Fitting a nanobody to an SCP2 domain protein

How does a binder grip a surface that mixes acidic side chains, hydrophobic patches and exposed backbone? That is the problem posed by this site, where a helix lies beside a strand in an SCP2 domain-containing protein from Coprococcus eutactus. Polar groups that give up water need new partners, while nonpolar ones need a close fit.

Target: MTYSECADHIGGILGKIDWSDTEDCSLQFNIIGSDNGVFYIIIRDHEADIKVIGSGESGETEKYGDSYEKTYGHTYNVKIVVTAPVLSRLLMKVIDPIYAYTTGKFKMMGEVALGRKVLIKLCDVCDTKSI

Starting nanobody: QVQLQESGGGLVQAGGSLRLSCAKSGRTEIILRMGWFRQAPGKEREFVAAISRSGDRTNYADSVKGRFTILRDKGMNTAYLQMNSLEPEDTAVYYCAASQWAFYGLENFEFWGQGTQVTVSS

A model of the two together, with the target as the first chain:
């Protein structure tokens, strides 16, 4: 999946997830590499949504100091820095999110425990054969 | 910036059919949902239909369920509203709309077209 396909896939599954154990929070996803962009997952009142900011916003700037501080109209509790291929493999349950994090396949900054919780929820939703 | 342009409006007899098109241009990669709204003279703008970028989620106002179908083309650059069994009460200006959100504001969209007139004669 591309950056845009990942965002659309997440949008299709957020309503199937039980967020009753999740307090209000915001996650900034910086998708890096040749296929790049930014989106937010926002949980409010135990409901989740995703907002797409656009492509080309996170690329090379994520490799240099100022880009790690940059926001796109929303505050966040955790920032997740990942390539589109790695995020796609996580969403398709090809790799385990805990294993991927501990082996450095992606980075989290801020409230890491929150980031893990949300990623596990996203990865556990596949209740039918996804293609 | 996202730009939306409607087409396909016009005059149609009651019981007839019409298909509206909405072309989007500019930063279309930021769009997760497209929709249609309408506004009859002297009335507030009302939600008609919405569709997700993948096309797997659709929503309709109760007043149009079973008569109207929202569609998208493969490229995500065009949305359609197929309107069947048209009634005089469907007479309105129809607006295309788009959102960066998957769910938030199912009835609150950030980007709007200029509208196209649909007139259903009895």
């Amino acid at each position: 999946m591309t950056y845009s396909e990942c965002a659309d896939h997440i949008g299709g599954i957020l309503g199937k997830i039980d967020w009753s154990d999740t307090e209000d929070c915001s996650l900034q996803f910086n998708i890096i590499g040749s296929d790049n962009g930014v989106f937010y997952i926002i949980i409010r009142d135990h409901e989740a949504d995703i907002k797409v900011i656009g492509s080309g916003e996170s690329g090379e700037t994520e490799k240099y100091g100022d880009s790690y501080e940059k926001t796109y109209g929303h505050t966040y509790n955790v920032k997740i820095v990942v390539t589109a291929p790695v995020l796609s493999r996580l969403l398709m349950k090809v790799i385990d999110p805990i294993y991927a994090y501990t082996t450095g396949k992606f980075k989290m900054m801020g409230e890491v425990a929150l980031g893990r919780k949300v990623l596990i929820k996203l990865c556990d939703v596949c209740d039918t054969k996804s293609i | 910036q996202v730009q939306l342009q409607e087409s396909g409006g016009g005059l149609v007899q009651a019981g007839g059919s019409l298909r509206l098109s909405c072309a989007k241009s500019g930063r279309t990669e930021i769009i997760l949902r497209m929709g249609w709204f309408r506004q009859a003279p002297g009335k507030e703008r009302e939600f008609v239909a919405a569709i997700s970028r993948s096309g797997d989620r659709t929503n309709y106002a109760d007043s149009v369920k079973g008569r109207f179908t929202i569609l998208r083309d493969k490229g995500m650059n065009t949305a359609y509203l197929q309107m069947n069994s048209l009634e005089p009460e469907d007479t309105a200006v129809y607006y295309c709309a788009a959102s960066q959100w998957a769910f938030y504001g199912l009835e609150n969209f950030e980007f709007w077209g200029q509208g196209t007139q649909v007139t259903v004669s009895s």

All structures here are computed, and each change in binding is a model's prediction rather than a measurement. Numbering is sequential along each chain, not by an antibody scheme.

At the outset, the binder's CDR1 and CDR3 loops meet the target strand around Asp49 to Val52, while CDR2 faces the target's helical Asp8. Each step makes substitutions in the template, the best binder so far.

1. Does the binder gain or lose affinity with lysine in place of Ile30, isoleucine in place of both Arg53 and Phe103, and glycine in place of Ala102? It probably loses predicted affinity, so the template stays. Lys30 adds the target's Tyr3 to its Val52 contact, and Ile103 trades target Gly11 for Leu14. Ile53 still touches target Asp8, and Gly102 keeps its backbone bonds. These contacts leave the apparent loss unexplained.

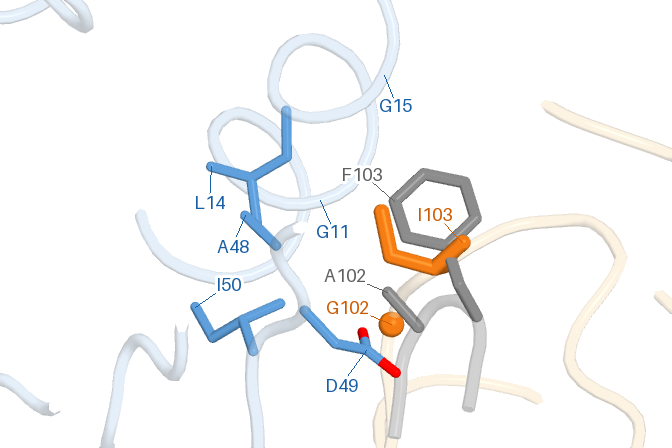
Isoleucine for Phe103 and glycine for Ala102 near target Gly11, Leu14 and Asp49, with old side chains gray, new ones orange and target residues blue. The close-ups each come from a single predicted structure, whose polar contacts are dashed; a bond that most other predictions lack is treated as absent in the text.

2. How would binding shift with histidine in place of Arg27 and glycine in place of Trp101? It is predicted to weaken sharply, and the model cannot place the binder reliably. In the template, Arg27 in CDR1 forms a salt bridge with target Glu57, and Trp101 in CDR3 rests against target Ile42, Asp49, Ile50, Lys51 and His74. Losing that broad ring is a plausible cause, though both substitutions may contribute.

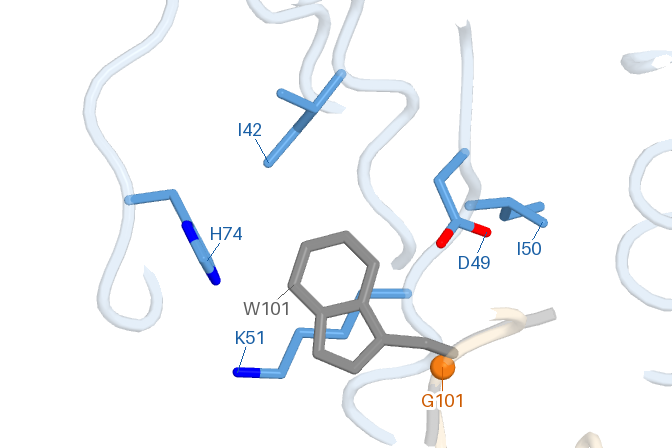
Glycine for Trp101, overlaid on the earlier pose, with target Ile42, Lys51 and His74.

3. Would glycine in place of Ser54 and lysine in place of Phe103 improve the design? Yes, the model predicts an improvement, and this becomes the template. Gly54 preserves the backbone hydrogen bond to target Asp8. Lys103 gives up target Gly11 but holds Asp49, an acidic neighbor that may suit its positive charge. The binder's Arg57 also gains a salt bridge and hydrogen bond with Asp8, while its Tyr104 loses a bond to Asp49.

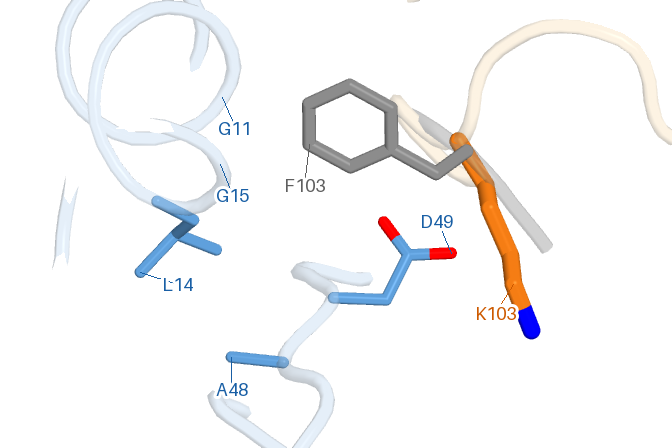
Lysine for Phe103, with target Gly11, Leu14 and Asp49.

4. Does proline in place of Gly54, with lysine in place of Arg57, give tighter binding? No, predicted binding is far weaker, with no dependable pose. Both CDR2 residues had hydrogen-bonded to target Asp8. Proline has no backbone NH to donate, and lysine keeps arginine's charge but lacks its branched hydrogen-bonding group. Either could loosen the hold on the helix.

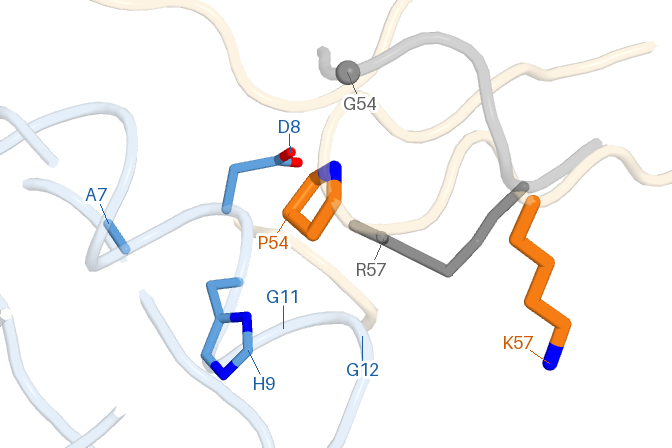
Proline for Gly54 and lysine for Arg57, overlaid on the earlier pose, near target Asp8 and Gly12.

5. Is affinity gained or lost with glycine in place of both Arg57 and Lys103? Much is lost in the prediction, and the binder finds no convincing position. Arg57 had met the target's Asp8 and Gly12, and Lys103 its Asp49. Removing two positive side chains from an acidic site, while making both loops more flexible, may explain this.

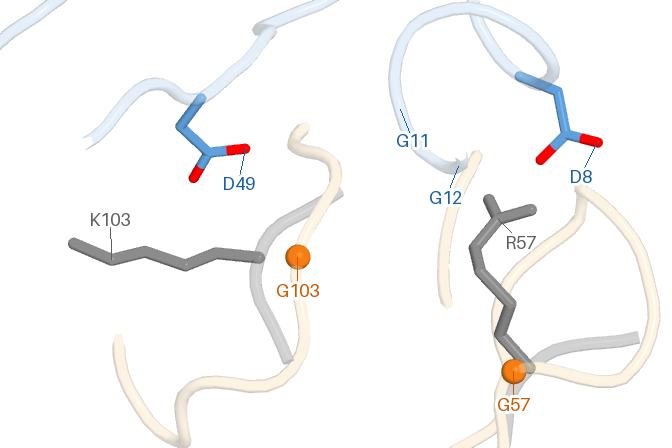
Glycines for Arg57 and Lys103, overlaid on the earlier pose, near target Asp8 and Asp49.

6. What happens to binding with glycine in place of Arg27 and threonine in place of Ser52? It is expected to weaken greatly, and the complex becomes uncertain. Arg27 only grazes the target's Ile53 and Gly54 in this template, and Ser52 only brushes its Asp8. Such light contacts do not explain so large a loss.

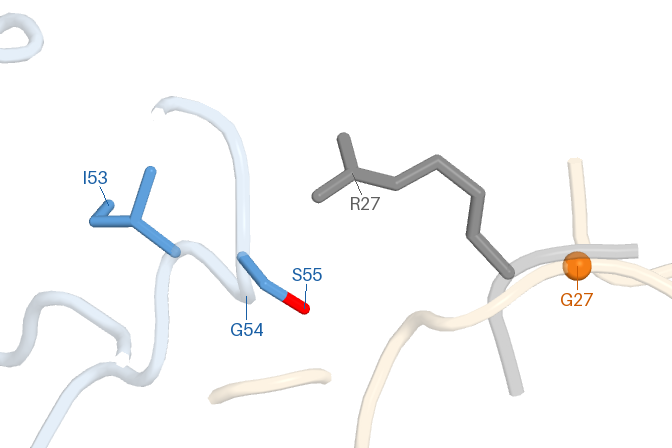
Glycine for Arg27, with target Ile53, Gly54 and Ser55.

7. Would tyrosine in place of Leu32 and methionine in place of Trp101 be an advance? No, they bring a large predicted setback and no trustworthy pose. Leu32 in CDR1 had spanned helix and strand, touching target Ala7, Asp8 and Val52. Tyrosine may crowd that space, and flexible methionine may not reproduce tryptophan's flat contact with the strand.

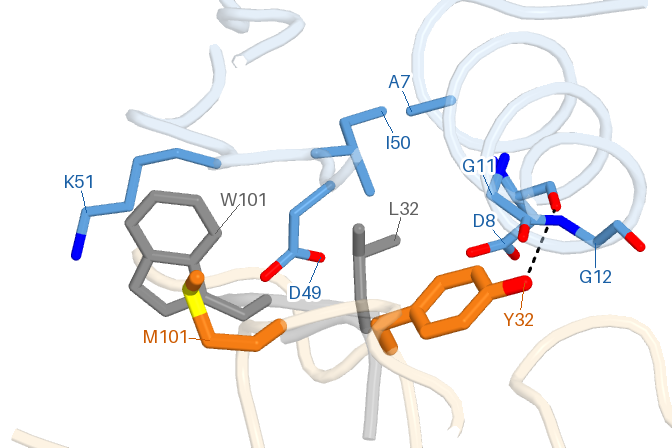
Tyrosine for Leu32 and methionine for Trp101, with target Ala7, Asp8, Ile50 and Lys51.

8. Is binding tighter with tyrosine in place of Glu29, phenylalanine in place of Leu32, leucine in place of Arg53 and glycine in place of Arg57? No, it is modelled as less tight. Position 29 remains peripheral, Phe32 adds target Gly11 and Ile50, and Leu53 moves from target Asp8 to Ser4. Lys103 gains a salt bridge to target Glu47, but Gly57 loses arginine's hold on Asp8 and Gly12, which may outweigh the additions.

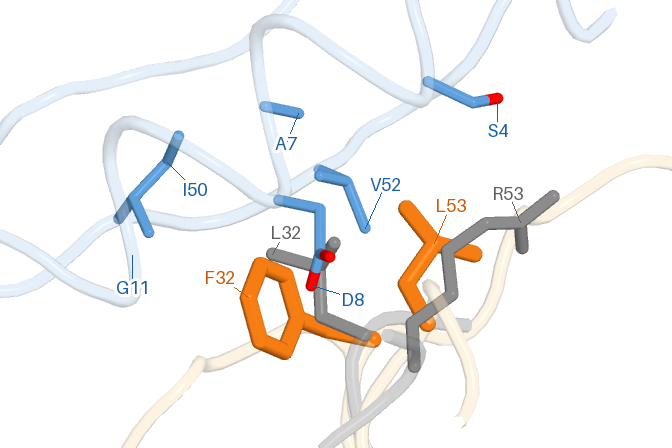
Phenylalanine for Leu32 and leucine for Arg53, with target Ser4, Asp8, Ile50 and Val52.

9. Does affinity rise or fall with alanine in place of both Arg33 and Leu106, tryptophan in place of Arg53 and serine in place of Gly54? Predicted affinity rises, and all four substitutions enter the template. Where arginine touched only target Asp8, Trp53 covers Ser4, Glu5 and Asp8, and the restored Ser54 adds a side-chain hydrogen bond to Asp8. Binder Lys103 pairs with target Glu47, and binder Asn108 bonds to Asp49. Positions 33 and 106 make no lasting contact before or after. Fuller coverage of the helix may help, though no substitution is tested alone.

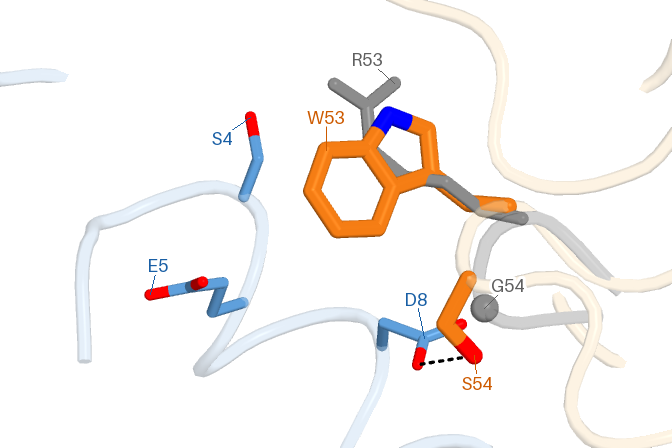
Tryptophan for Arg53 and serine for Gly54, with target Ser4, Glu5 and Asp8.

10. How does binding respond to leucine in place of Gln100 and aspartate in place of Glu110? It weakens severely in the model, which settles on no clear pose. Gln100 in CDR3 had lain against target Lys51 and bonded to the backbone of Val52 through both main chain and side chain. Leucine cannot make the side-chain bond, a likelier cause than shortening Glu110, which hardly reached Lys51.

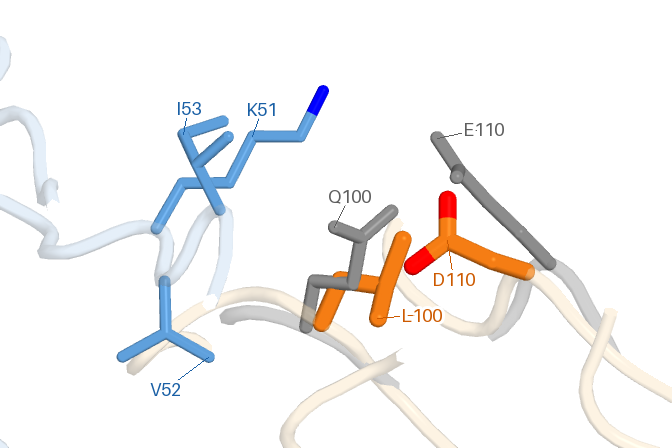
Leucine for Gln100 and aspartate for Glu110, overlaid on the earlier pose, near target Lys51 and Val52.

11. Would tyrosine in place of Ile30 and lysine in place of Asp56 improve on the template? No, the predicted setback is large. Tyr30 trades target Ile53 for Tyr3, Val52, Gly54 and Ser55, hydrogen-bonding to the last. Asp56 in CDR2 had sat near the like-charged target Asp8, whereas Lys56 has no steady partner. Both changes look helpful on paper, so the contacts do not account for the result.

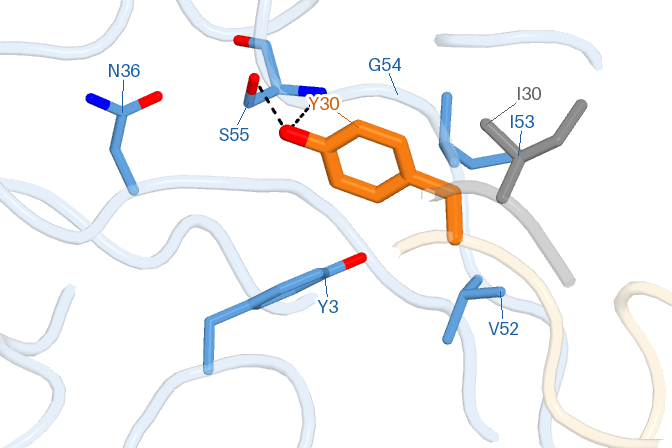
Tyrosine for Ile30, with target Tyr3, Val52 and Ser55.

12. Does the binder hold more tightly with isoleucine in place of Leu32 and histidine in place of Arg57? No, far less tightly by prediction. Ile32 keeps target Val52 but loses Ala7 and Asp8, His57 drops arginine's contacts, and the binder's Trp53 comes off the helix. Isoleucine's earlier branch and histidine's shorter, mostly neutral side chain may both reach the helix poorly.

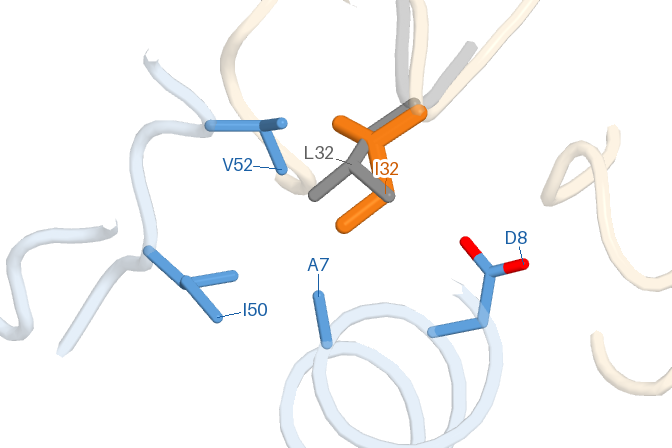
Isoleucine for Leu32, with target Ala7, Asp8 and Val52.

13. Is affinity won or lost with isoleucine in place of Arg27 and serine in place of Asp56? Computed affinity drops steeply. Arg27's hydrogen bond to the backbone of target Ile53 disappears, and neither new residue holds the target. The binder's Trp53 also leaves target Ser4 and Glu5. Removing the like charge near Asp8 again fails to carry the variant, perhaps because the loops shift.

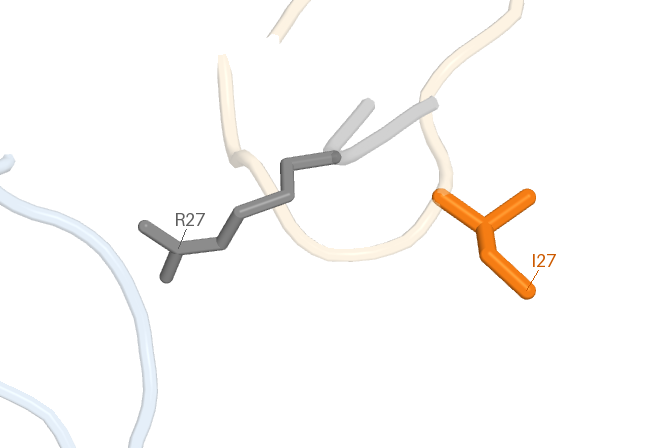
Isoleucine for Arg27, with the old binder laid onto the new pose and no target residue near enough to draw.

14. How would binding change with leucine in place of Tyr104 and isoleucine in place of Gly105? It is predicted to strengthen, and both substitutions join the template. Neither CDR3 position touches the target consistently before or after, and binder Arg57 loses its bond to the backbone of target Asp8. The contacts offer no explanation, though replacing glycine might stiffen the loop.

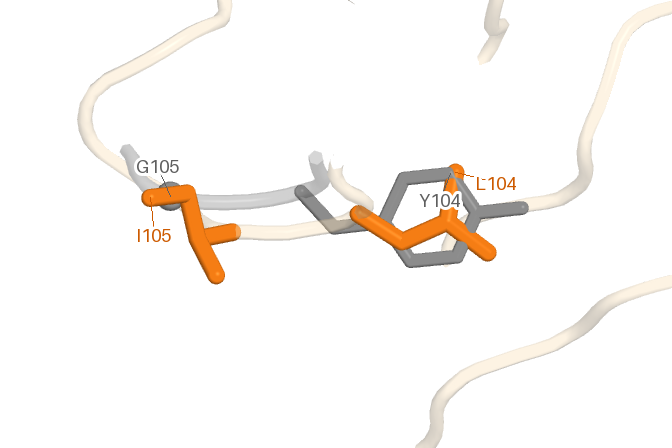
Leucine for Tyr104 and isoleucine for Gly105, with no target residue near enough to draw.

15. Would lysine in place of Trp53 and asparagine in place of Ala102 make a better binder? No, the model expects a much poorer one. Lys53 keeps target Asp8 but abandons Ser4 and Glu5. Asn102 retains its backbone bonds and adds one to target Gly11, yet binder Ile30 and Leu32 lose target Ile53 and Ala7, respectively. Ring coverage may matter more at position 53 than charge, although asparagine could also crowd the interface.

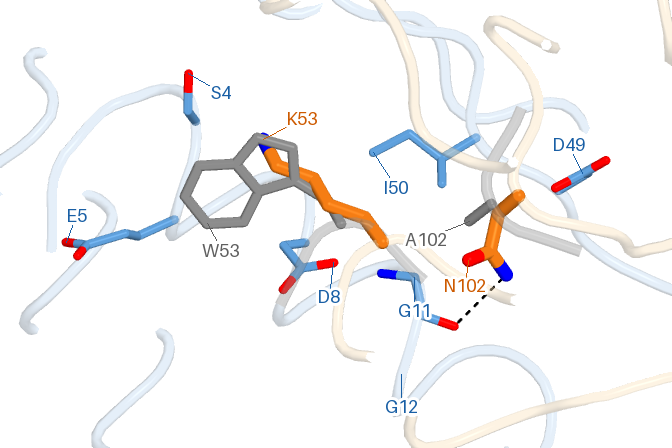
Asparagine for Ala102 and lysine for Trp53, with target Ser4, Glu5, Asp8 and Gly11.

The best design comes from step 14, with a confidently modelled interface and far stronger predicted binding than the start. It carries Ala33, Trp53, Lys103, Leu104, Ile105 and Ala106.

Final nanobody: QVQLQESGGGLVQAGGSLRLSCAKSGRTEIILAMGWFRQAPGKEREFVAAISWSGDRTNYADSVKGRFTILRDKGMNTAYLQMNSLEPEDTAVYYCAASQWAKLIAENFEFWGQGTQVTVSS

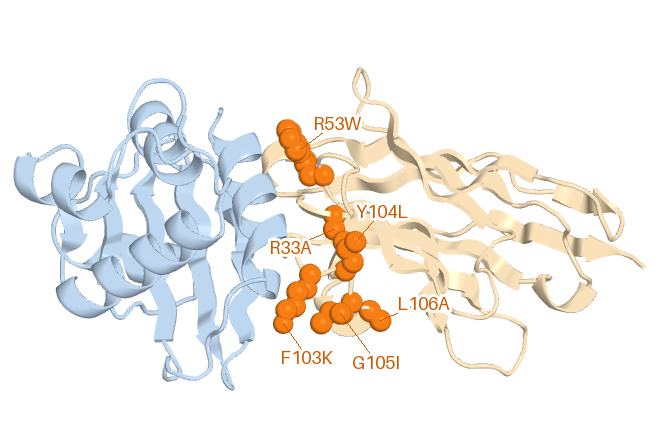
The final complex, with the target pale blue, the binder pale orange and side chains that differ from the start as orange spheres.

What does this target want? Since substitutions always come in groups, each preference is an inference. Along the target strand, the predictions favor glutamine at binder position 100 to bond with Val52, a broad tryptophan at 101, a small alanine at 102 whose backbone meets Asp49 and Ile50, and lysine at 103 beside Glu47 and Asp49. On the target helix, they favor tryptophan at binder position 53, serine at 54 to bond with Asp8, and arginine at 57. In CDR1, they favor arginine at 27, isoleucine at 30 and leucine at 32, bridging helix and strand.

The predictions argue against shrinking the binder's tryptophans, replacing Arg27 or Arg57, and putting proline at 54. They also caution against judging by contacts alone, since variants that remove the apparently awkward Asp56 fare worse, while changes at 104 and 105 help without a steady hold on the target.